The binder covers a largely helical surface of the putative deoxyribonuclease TATDN2, where arginines lie among aromatic side chains and neighboring loops complete the site. It is a 64-residue minibinder that meets this surface mainly with its strands. All structures and outcomes here are computed rather than measured, so every effect on binding is a prediction.

Target sequence: MDVQKIVFRRQIQLALEMKKPLVIHCRDAEDDCLQILQEMVPRNYKIHCHCFTGDYSGAQRWMEAFPRLYIGLTPMVTYRQCVQTHNVARYLPLNKLLLETDAPYFLPKKIPKEEMALSHPGMAITVAERVAFFRQCSVQEVLQACRSNMRDMYGI

Starting binder sequence: MARVLEYINDDIVLVEFEDEAGELARRRLMIIDEDDDELKVDGTYDGKALILTVPVNRALLRRR

Here is the predicted structure of the unmutated complex.
Amino acid sequence: MDVQKIVFRRQIQLALEMKKPLVIHCRDAEDDCLQILQEMVPRNYKIHCHCFTGDYSGAQRWMEAFPRLYIGLTPMVTYRQCVQTHNVARYLPLNKLLLETDAPYFLPKKIPKEEMALSHPGMAITVAERVAFFRQCSVQEVLQACRSNMRDMYGI
Amino acid sequence: MARVLEYINDDIVLVEFEDEAGELARRRLMIIDEDDDELKVDGTYDGKALILTVPVNRALLRRR
Repeated sequence: MDVQKIVFRRQIQLALEMKKPLVIHCRDAEDDCLQILQEMVPRNYKIHCHCFTGDYSGAQRWMEAFPRLYIGLTPMVTYRQCVQTHNVARYLPLNKLLLETDAPYFLPKKIPKEEMALSHPGMAITVAERVAFFRQCSVQEVLQACRSNMRDMYGI
Repeated sequence: MARVLEYINDDIVLVEFEDEAGELARRRLMIIDEDDDELKVDGTYDGKALILTVPVNRALLRRR
């Protein structure tokens, strides 16, 4: 049995016992993570798919499995070469979006250093601006949706 | 044929192109790759991804 799967299952069990929102960071094993979540987690549980680096079809599979799931978009949406993240920004329903300010430490492919985003206080606005660009909507619409989603997910 | 009308900033260009209906359209598109002579750009038109390859416009770059 994969040690990572055992730890993942234990973390899920603890979150469920504490009745806390479930924050998931799954890289390169999305099918395995989704299978385990579907085995252990009630369908309508609140989930934050943290640091999402997949494509839109992957996001759709997660949202179909868990209707109260949110997709966390990172500063990767500002990277020129991350077209799959651009597509997620373009098509993801705004009521499923959370904005994240830290770039992933482990990128899905090599990105030139000059294009890597650095975390800073204005990064949330920068990510929101790029999402608004691909969606052809206002930055205020993106920020308002994210604030509403954060309140639903975390009660804040 | 698509062409750059304006360099908005380091990442975004205004591009004129002919859409599927044969009409001229203009959109701000994001530069996702470039070489000496061409830009590859990405944006949204009519609710769908629009990816084009357009020539660099060196005359406009001099105005920067």

At the start, the binder's Asp10, Asp11, Ile31, Ile32 and Glu34 gather around Arg80 in a target loop. Binder Met30 and Ile12 lie against the target's aromatic rings, while binder Asp42, Gly43, Thr44 and Ala49 engage Arg90 on a target helix.

In round 1, mutating methionine 30 to phenylalanine likely makes the design a tighter binder than the start. In the binder's third strand, methionine rests against target Arg80, His86, Arg130, Phe133 and Phe134. Phenylalanine keeps these partners and adds target Tyr79, and binder Ile32 gains contact with target Val83. A ring plausibly suits this aromatic patch, and the variant becomes the running best.

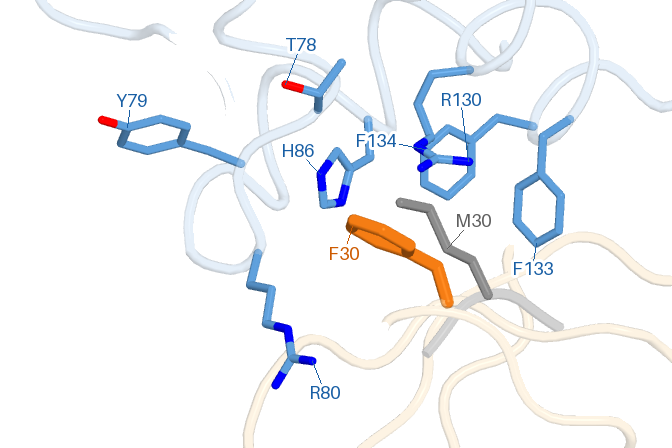
Methionine 30 to phenylalanine, with the old side chain in gray, the new in orange, and target residues including Tyr79, Arg80, His86, Phe133 and Phe134 in blue. These views use one predicted model apiece and draw its polar contacts as dashes; the discussion ignores those that don't recur across predictions.

After round 2 mutates isoleucine 31 to aspartate and alanine 49 to aspartate, the binder is predicted to show a large loss in affinity. Binder Ile31 had leaned on target Arg80, and Ala49, in the fifth strand, had lain against target Arg90 with a backbone hydrogen bond to Tyr91. The variant cannot be placed reliably. Carboxylates may be poor substitutes for nonpolar packing even beside arginines, though the two effects cannot be separated.

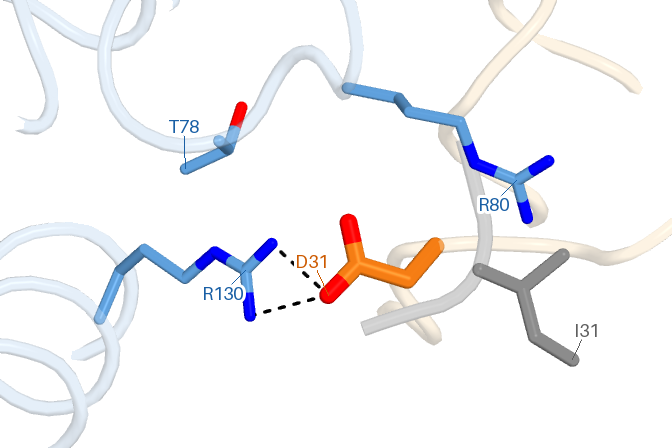
Isoleucine 31 to aspartate, with target Thr78, Arg80 and Arg130.

Round 3 changes aspartate 11 to glutamine and glycine 47 to methionine, which the model suggests greatly diminishes binding. Both are binder loop residues: Asp11 had formed a salt bridge with target Arg80, and Gly47 had only grazed target Tyr91. No dependable complex emerges. Loss of the charge is one possible cause, and added bulk at the glycine is another.

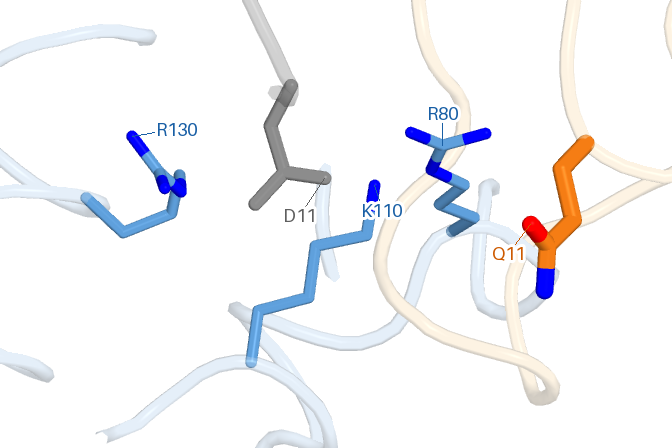
Aspartate 11 to glutamine, laid onto the earlier design's pose, with target Arg80, Lys110 and Arg130.

Round 4 combines arginine 28 to asparagine, leucine 29 to methionine and leucine 61 to proline, and predicted target engagement improves. Binder positions 28 and 29, in the third strand, only brush target Phe133 before and after, and loop position 61 has no lasting target contact in either form. Removing a positive charge near an arginine-rich surface may help, but the contacts do not explain the gain. All three mutations are carried forward.

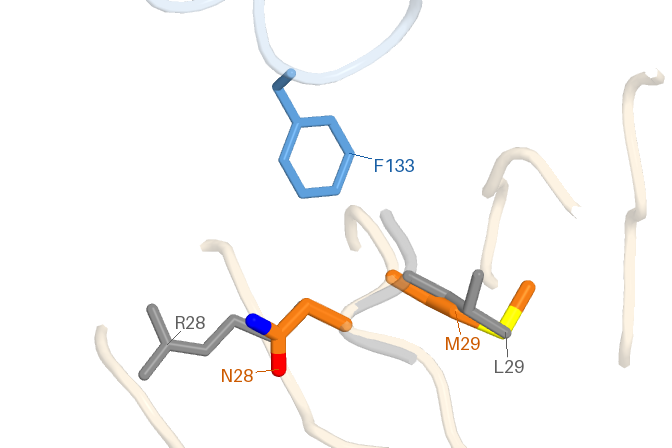
Arginine 28 to asparagine and leucine 29 to methionine, with target Phe133.

Round 5 tests aspartate 11 to phenylalanine, aspartate 42 to glutamate and lysine 48 to histidine, and the computed verdict is strongly detrimental. In the running best, Asp11 pairs with target Arg80, fourth-strand Asp42 hydrogen bonds to target His86 and pairs with Arg90, and Lys48 skims target Arg90 and Tyr91. The variant's position is uncertain. Phenylalanine cannot form a salt bridge and the longer glutamate may overshoot its partners, but no mutation can be singled out.

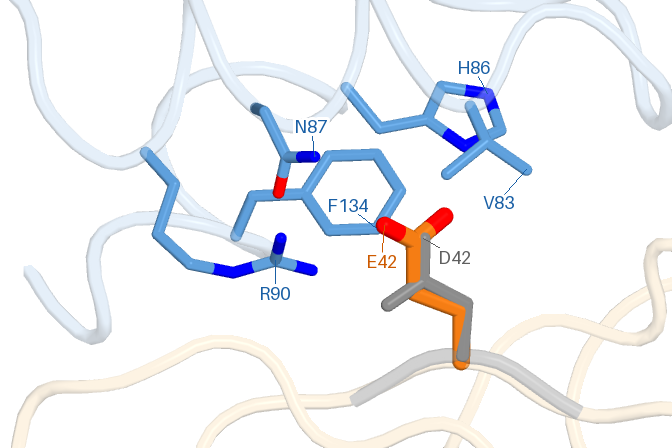
Aspartate 42 to glutamate, laid onto the earlier design's pose, with target residues including His86, Asn87 and Arg90.

The mutation in round 6, isoleucine 31 to valine, is predicted to weaken the interaction sharply. Binder Ile31 lies against target Arg80, and with valine no trustworthy arrangement is found. Valine is also nonpolar and branched, only a carbon smaller, so the full reach of isoleucine appears to matter. That reading also fits the aspartate tried here in round 2.

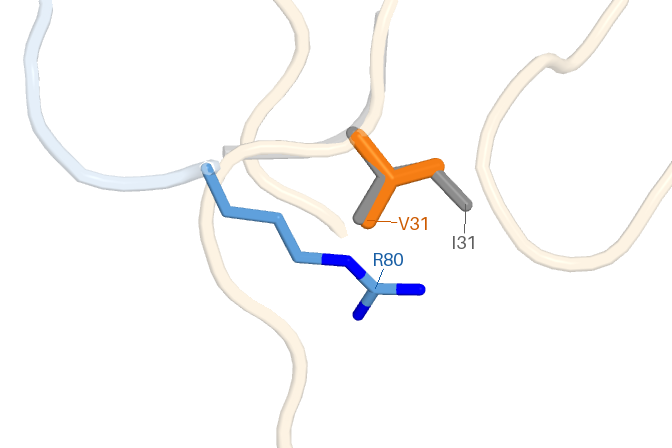
Isoleucine 31 to valine, laid onto the earlier design's pose, with target Arg80.

In round 7, isoleucine 12 to proline likely makes the design a far looser binder than the running best. This second-strand position still contacts target Phe133, but binder Asp10 loses its backbone hydrogen bond to target Arg80, and Asp11 loses its salt bridge to the same residue. Proline restricts the backbone and lacks an amide hydrogen, so it may distort the strand and displace the preceding loop.

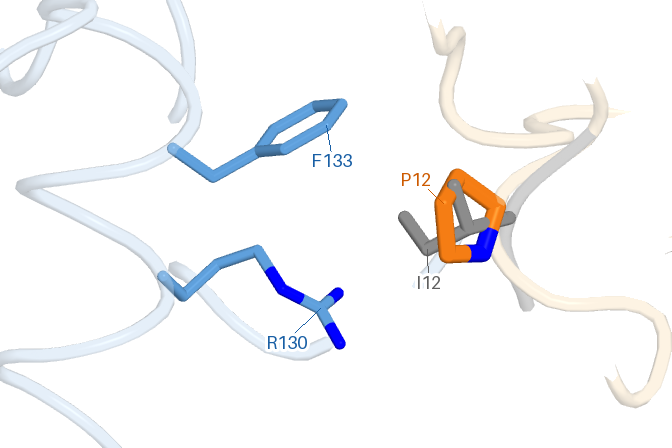
Isoleucine 12 to proline, with target Arg130 and Phe133.

After aspartate 11 to tryptophan in round 8, the binder is expected to lose much of its affinity. The salt bridge to target Arg80 is no longer possible, and the model settles on no clear binding mode. This round isolates binder position 11. With the glutamine and phenylalanine variants, it suggests that a small, negatively charged side chain is needed there.

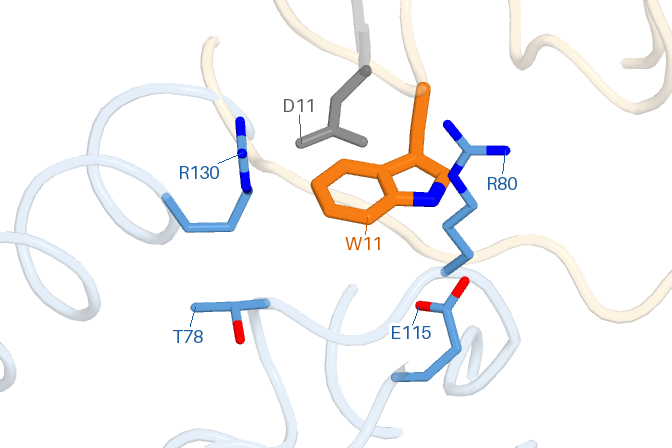
Aspartate 11 to tryptophan, laid onto the earlier design's pose, with target Thr78, Arg80, Glu115 and Arg130.

Round 9 introduces phenylalanine 30 to asparagine, isoleucine 32 to valine and isoleucine 51 to methionine, which according to the model severely diminishes binding. Binder Phe30 had covered the aromatic patch, Ile32 had rested on target Arg80 and Val83, and Ile51 had lightly touched that valine. The new contacts cannot be assigned with confidence. Smaller side chains at 30 and 32 plausibly strip nonpolar surface from the third strand, although each mutation's share is unknown.

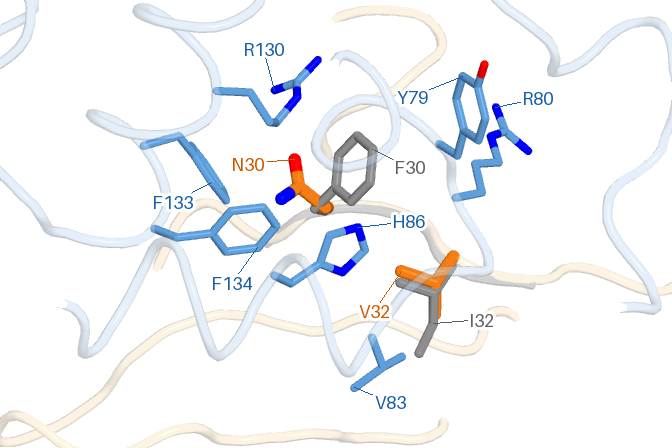
Phenylalanine 30 to asparagine and isoleucine 32 to valine, laid onto the earlier design's pose, with target residues including Arg80, Val83, His86 and Phe133.

Round 10 pairs asparagine 9 to aspartate with phenylalanine 30 to methionine, and modeled engagement improves on the running best. The restored Met30 gives up target Tyr79 but keeps the other partners, and binder Arg62 comes near the like-charged target Arg80. Neither change explains a gain. Binder position 9, in the first strand, has no stable target contact before or after, though its new charge may attract the target's arginines from a distance. Because phenylalanine was favored in round 1, this result does not establish methionine as superior. Both mutations are kept.

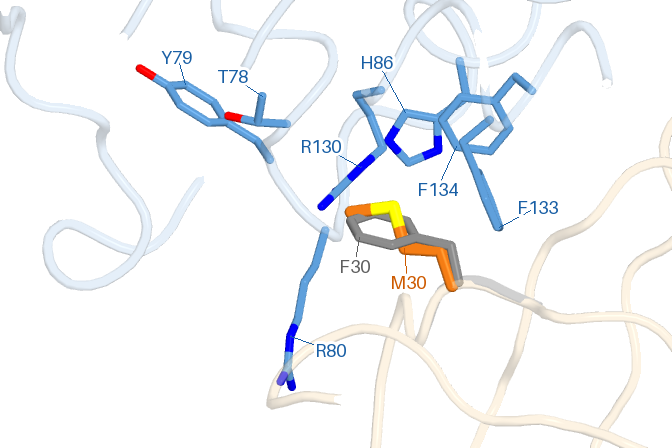
Phenylalanine 30 to methionine, with target residues including Tyr79, Arg80, His86, Phe133 and Phe134.

Round 11 tests glutamate 38 to threonine with alanine 59 to glycine, and the pair is computed to be inconsequential. Binder position 38, in the fourth strand, and loop position 59 make no sustained target contact before or after, which probably accounts for the result. The running best stands.

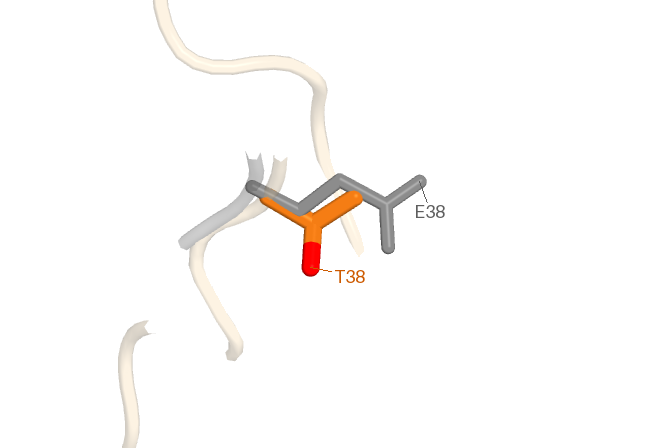
Glutamate 38 to threonine, with no target residue close enough to draw.

Aspartate 46 to asparagine, in round 12, is predicted to leave the interaction essentially alone. Neither side chain at this binder loop position holds a target contact. Binder Arg62 is no longer close to target Arg80, without evident benefit, and the mutation is not retained.

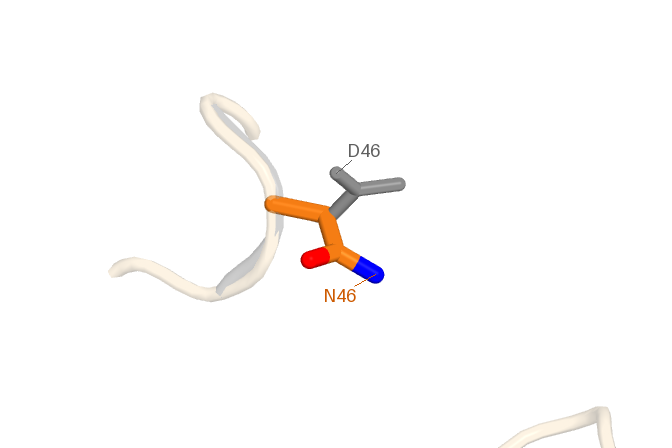
Aspartate 46 to asparagine, with no target residue within drawing range.

In round 13, alanine 2 to proline likely makes the binder neither tighter nor looser, and it is set aside. Neither residue engages the target. Proline is presumably easier to accommodate in this terminal loop than in the interface strand of round 7.

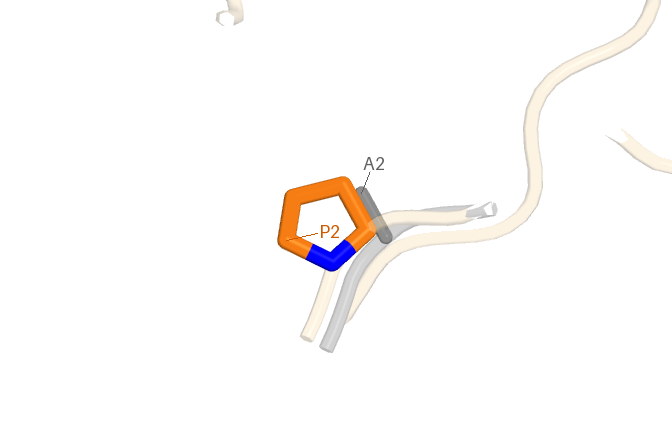
Alanine 2 to proline, with no target residue near enough to show.

After alanine 59 to glycine alone in round 14, predicted affinity is about level with the running best, which stays in place. The loop position still lacks a lasting target contact. Binder Arg62 again parts from target Arg80, suggesting that their proximity costs little.

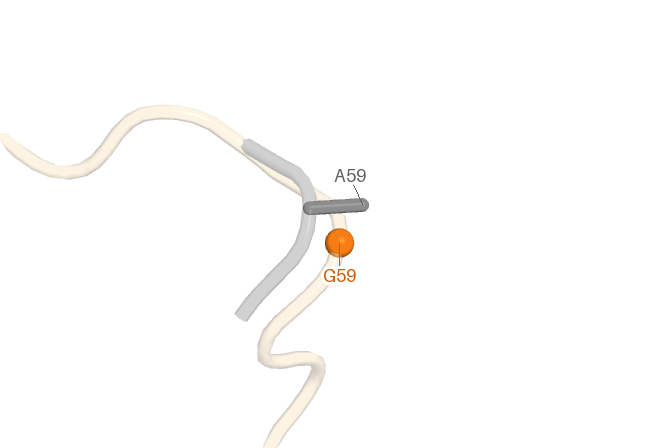
Alanine 59 to glycine, with no target residue close enough to draw.

Round 15 brings isoleucine 12 to glutamine, arginine 27 to tyrosine and alanine 49 to glycine, and the model indicates greatly diminished binding. Binder Gln12 still meets target Phe133, while position 27 loses its faint touch on target Gln136. Binder Gly49 keeps the backbone hydrogen bond to target Tyr91 but, lacking alanine's methyl group, no longer packs against Arg90. Elsewhere, binder Met30 loses target Arg80 and His86, and binder Ile32 loses target Val83. Together, the mutations seem to loosen packing across the interface.

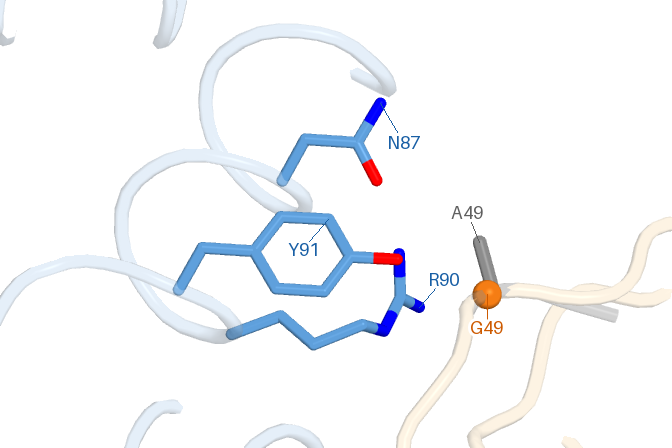
Alanine 49 to glycine, with target Asn87, Arg90 and Tyr91.

Round 16 combines aspartate 10 to glutamate, alanine 21 to aspartate and aspartate 46 to asparagine, and predicted engagement is comparable to the running best. Binder position 10 keeps its hydrogen bond to target Arg80, probably because that bond uses the backbone. Loop positions 21 and 46 have no persistent target contact either way. None of these mutations is carried forward.

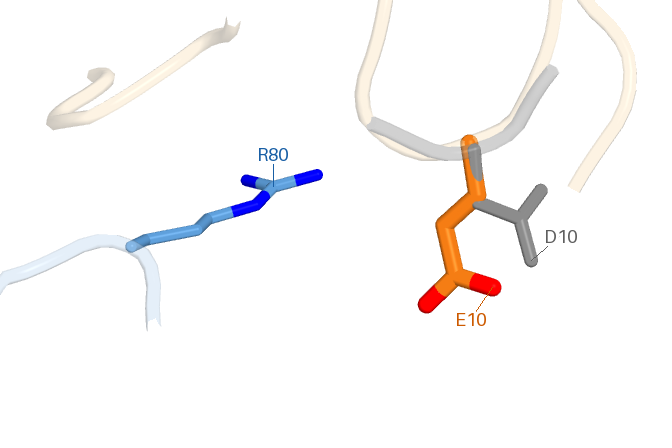
Aspartate 10 to glutamate, with target Arg80.

Threonine 44 to tryptophan, in round 17, is expected to weaken the interaction severely. From the binder's fourth strand, Thr44 hydrogen bonds to target Arg90 and the backbone of target Phe134. It also nestles against Arg90 and Gln136, bonding to the latter through its own backbone. Tryptophan yields no reliable complex, plausibly because it lacks the hydroxyl and is too large for this polar niche.

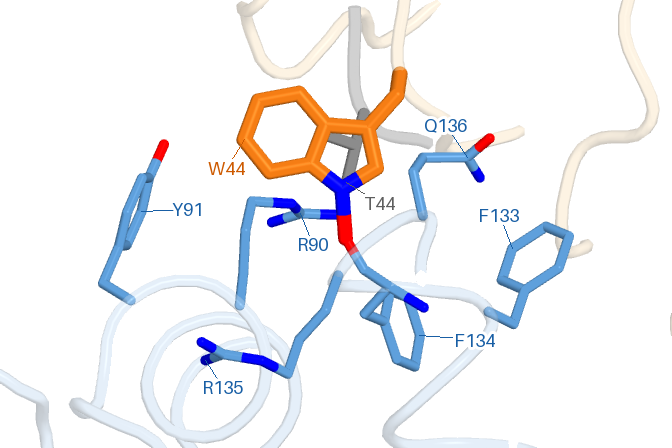
Threonine 44 to tryptophan, with target residues including Arg90, Phe134 and Gln136.

The overall best is the design from round 10, which has a confidently modeled interface and is predicted to bind far better than the start. It carries asparagine 9 to aspartate, arginine 28 to asparagine, leucine 29 to methionine and leucine 61 to proline, with position 30 back at methionine.

Final binder sequence: MARVLEYIDDDIVLVEFEDEAGELARRNMMIIDEDDDELKVDGTYDGKALILTVPVNRALPRRR

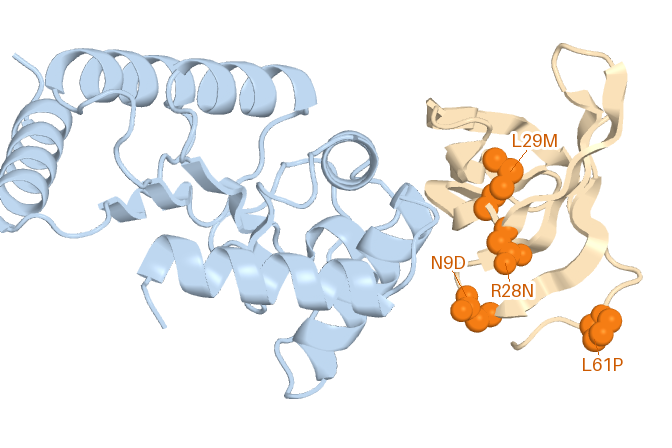
The whole final complex, with the target in pale blue, the binder in pale orange, and side chains that differ from the start as orange spheres.

The predictions favor a binder that meets this target's arginines with both negative charge and nonpolar packing. Around target Arg80, that means aspartate at binder position 11 and isoleucine at 31, supported by Ile32, Glu34 and the backbone at 10. The patch around target His86, Phe133 and Phe134 suits a large nonpolar residue at binder position 30, either methionine or phenylalanine, with Ile12 alongside. Around target Arg90, the favored designs keep the binder's compact Asp42, Gly43, Thr44 and Ala49, of which only Thr44 is tested alone. A more negative periphery may help, but the gains that suggest it come from combined mutations, and other peripheral charge changes make little difference.

The predictions most clearly disfavor tryptophan at binder position 11 or 44, proline at 12 and a shorter side chain at 31. Combined mutations also caution against other uncharged residues at 11, a small polar residue at 30, and either aspartate or glycine at 49.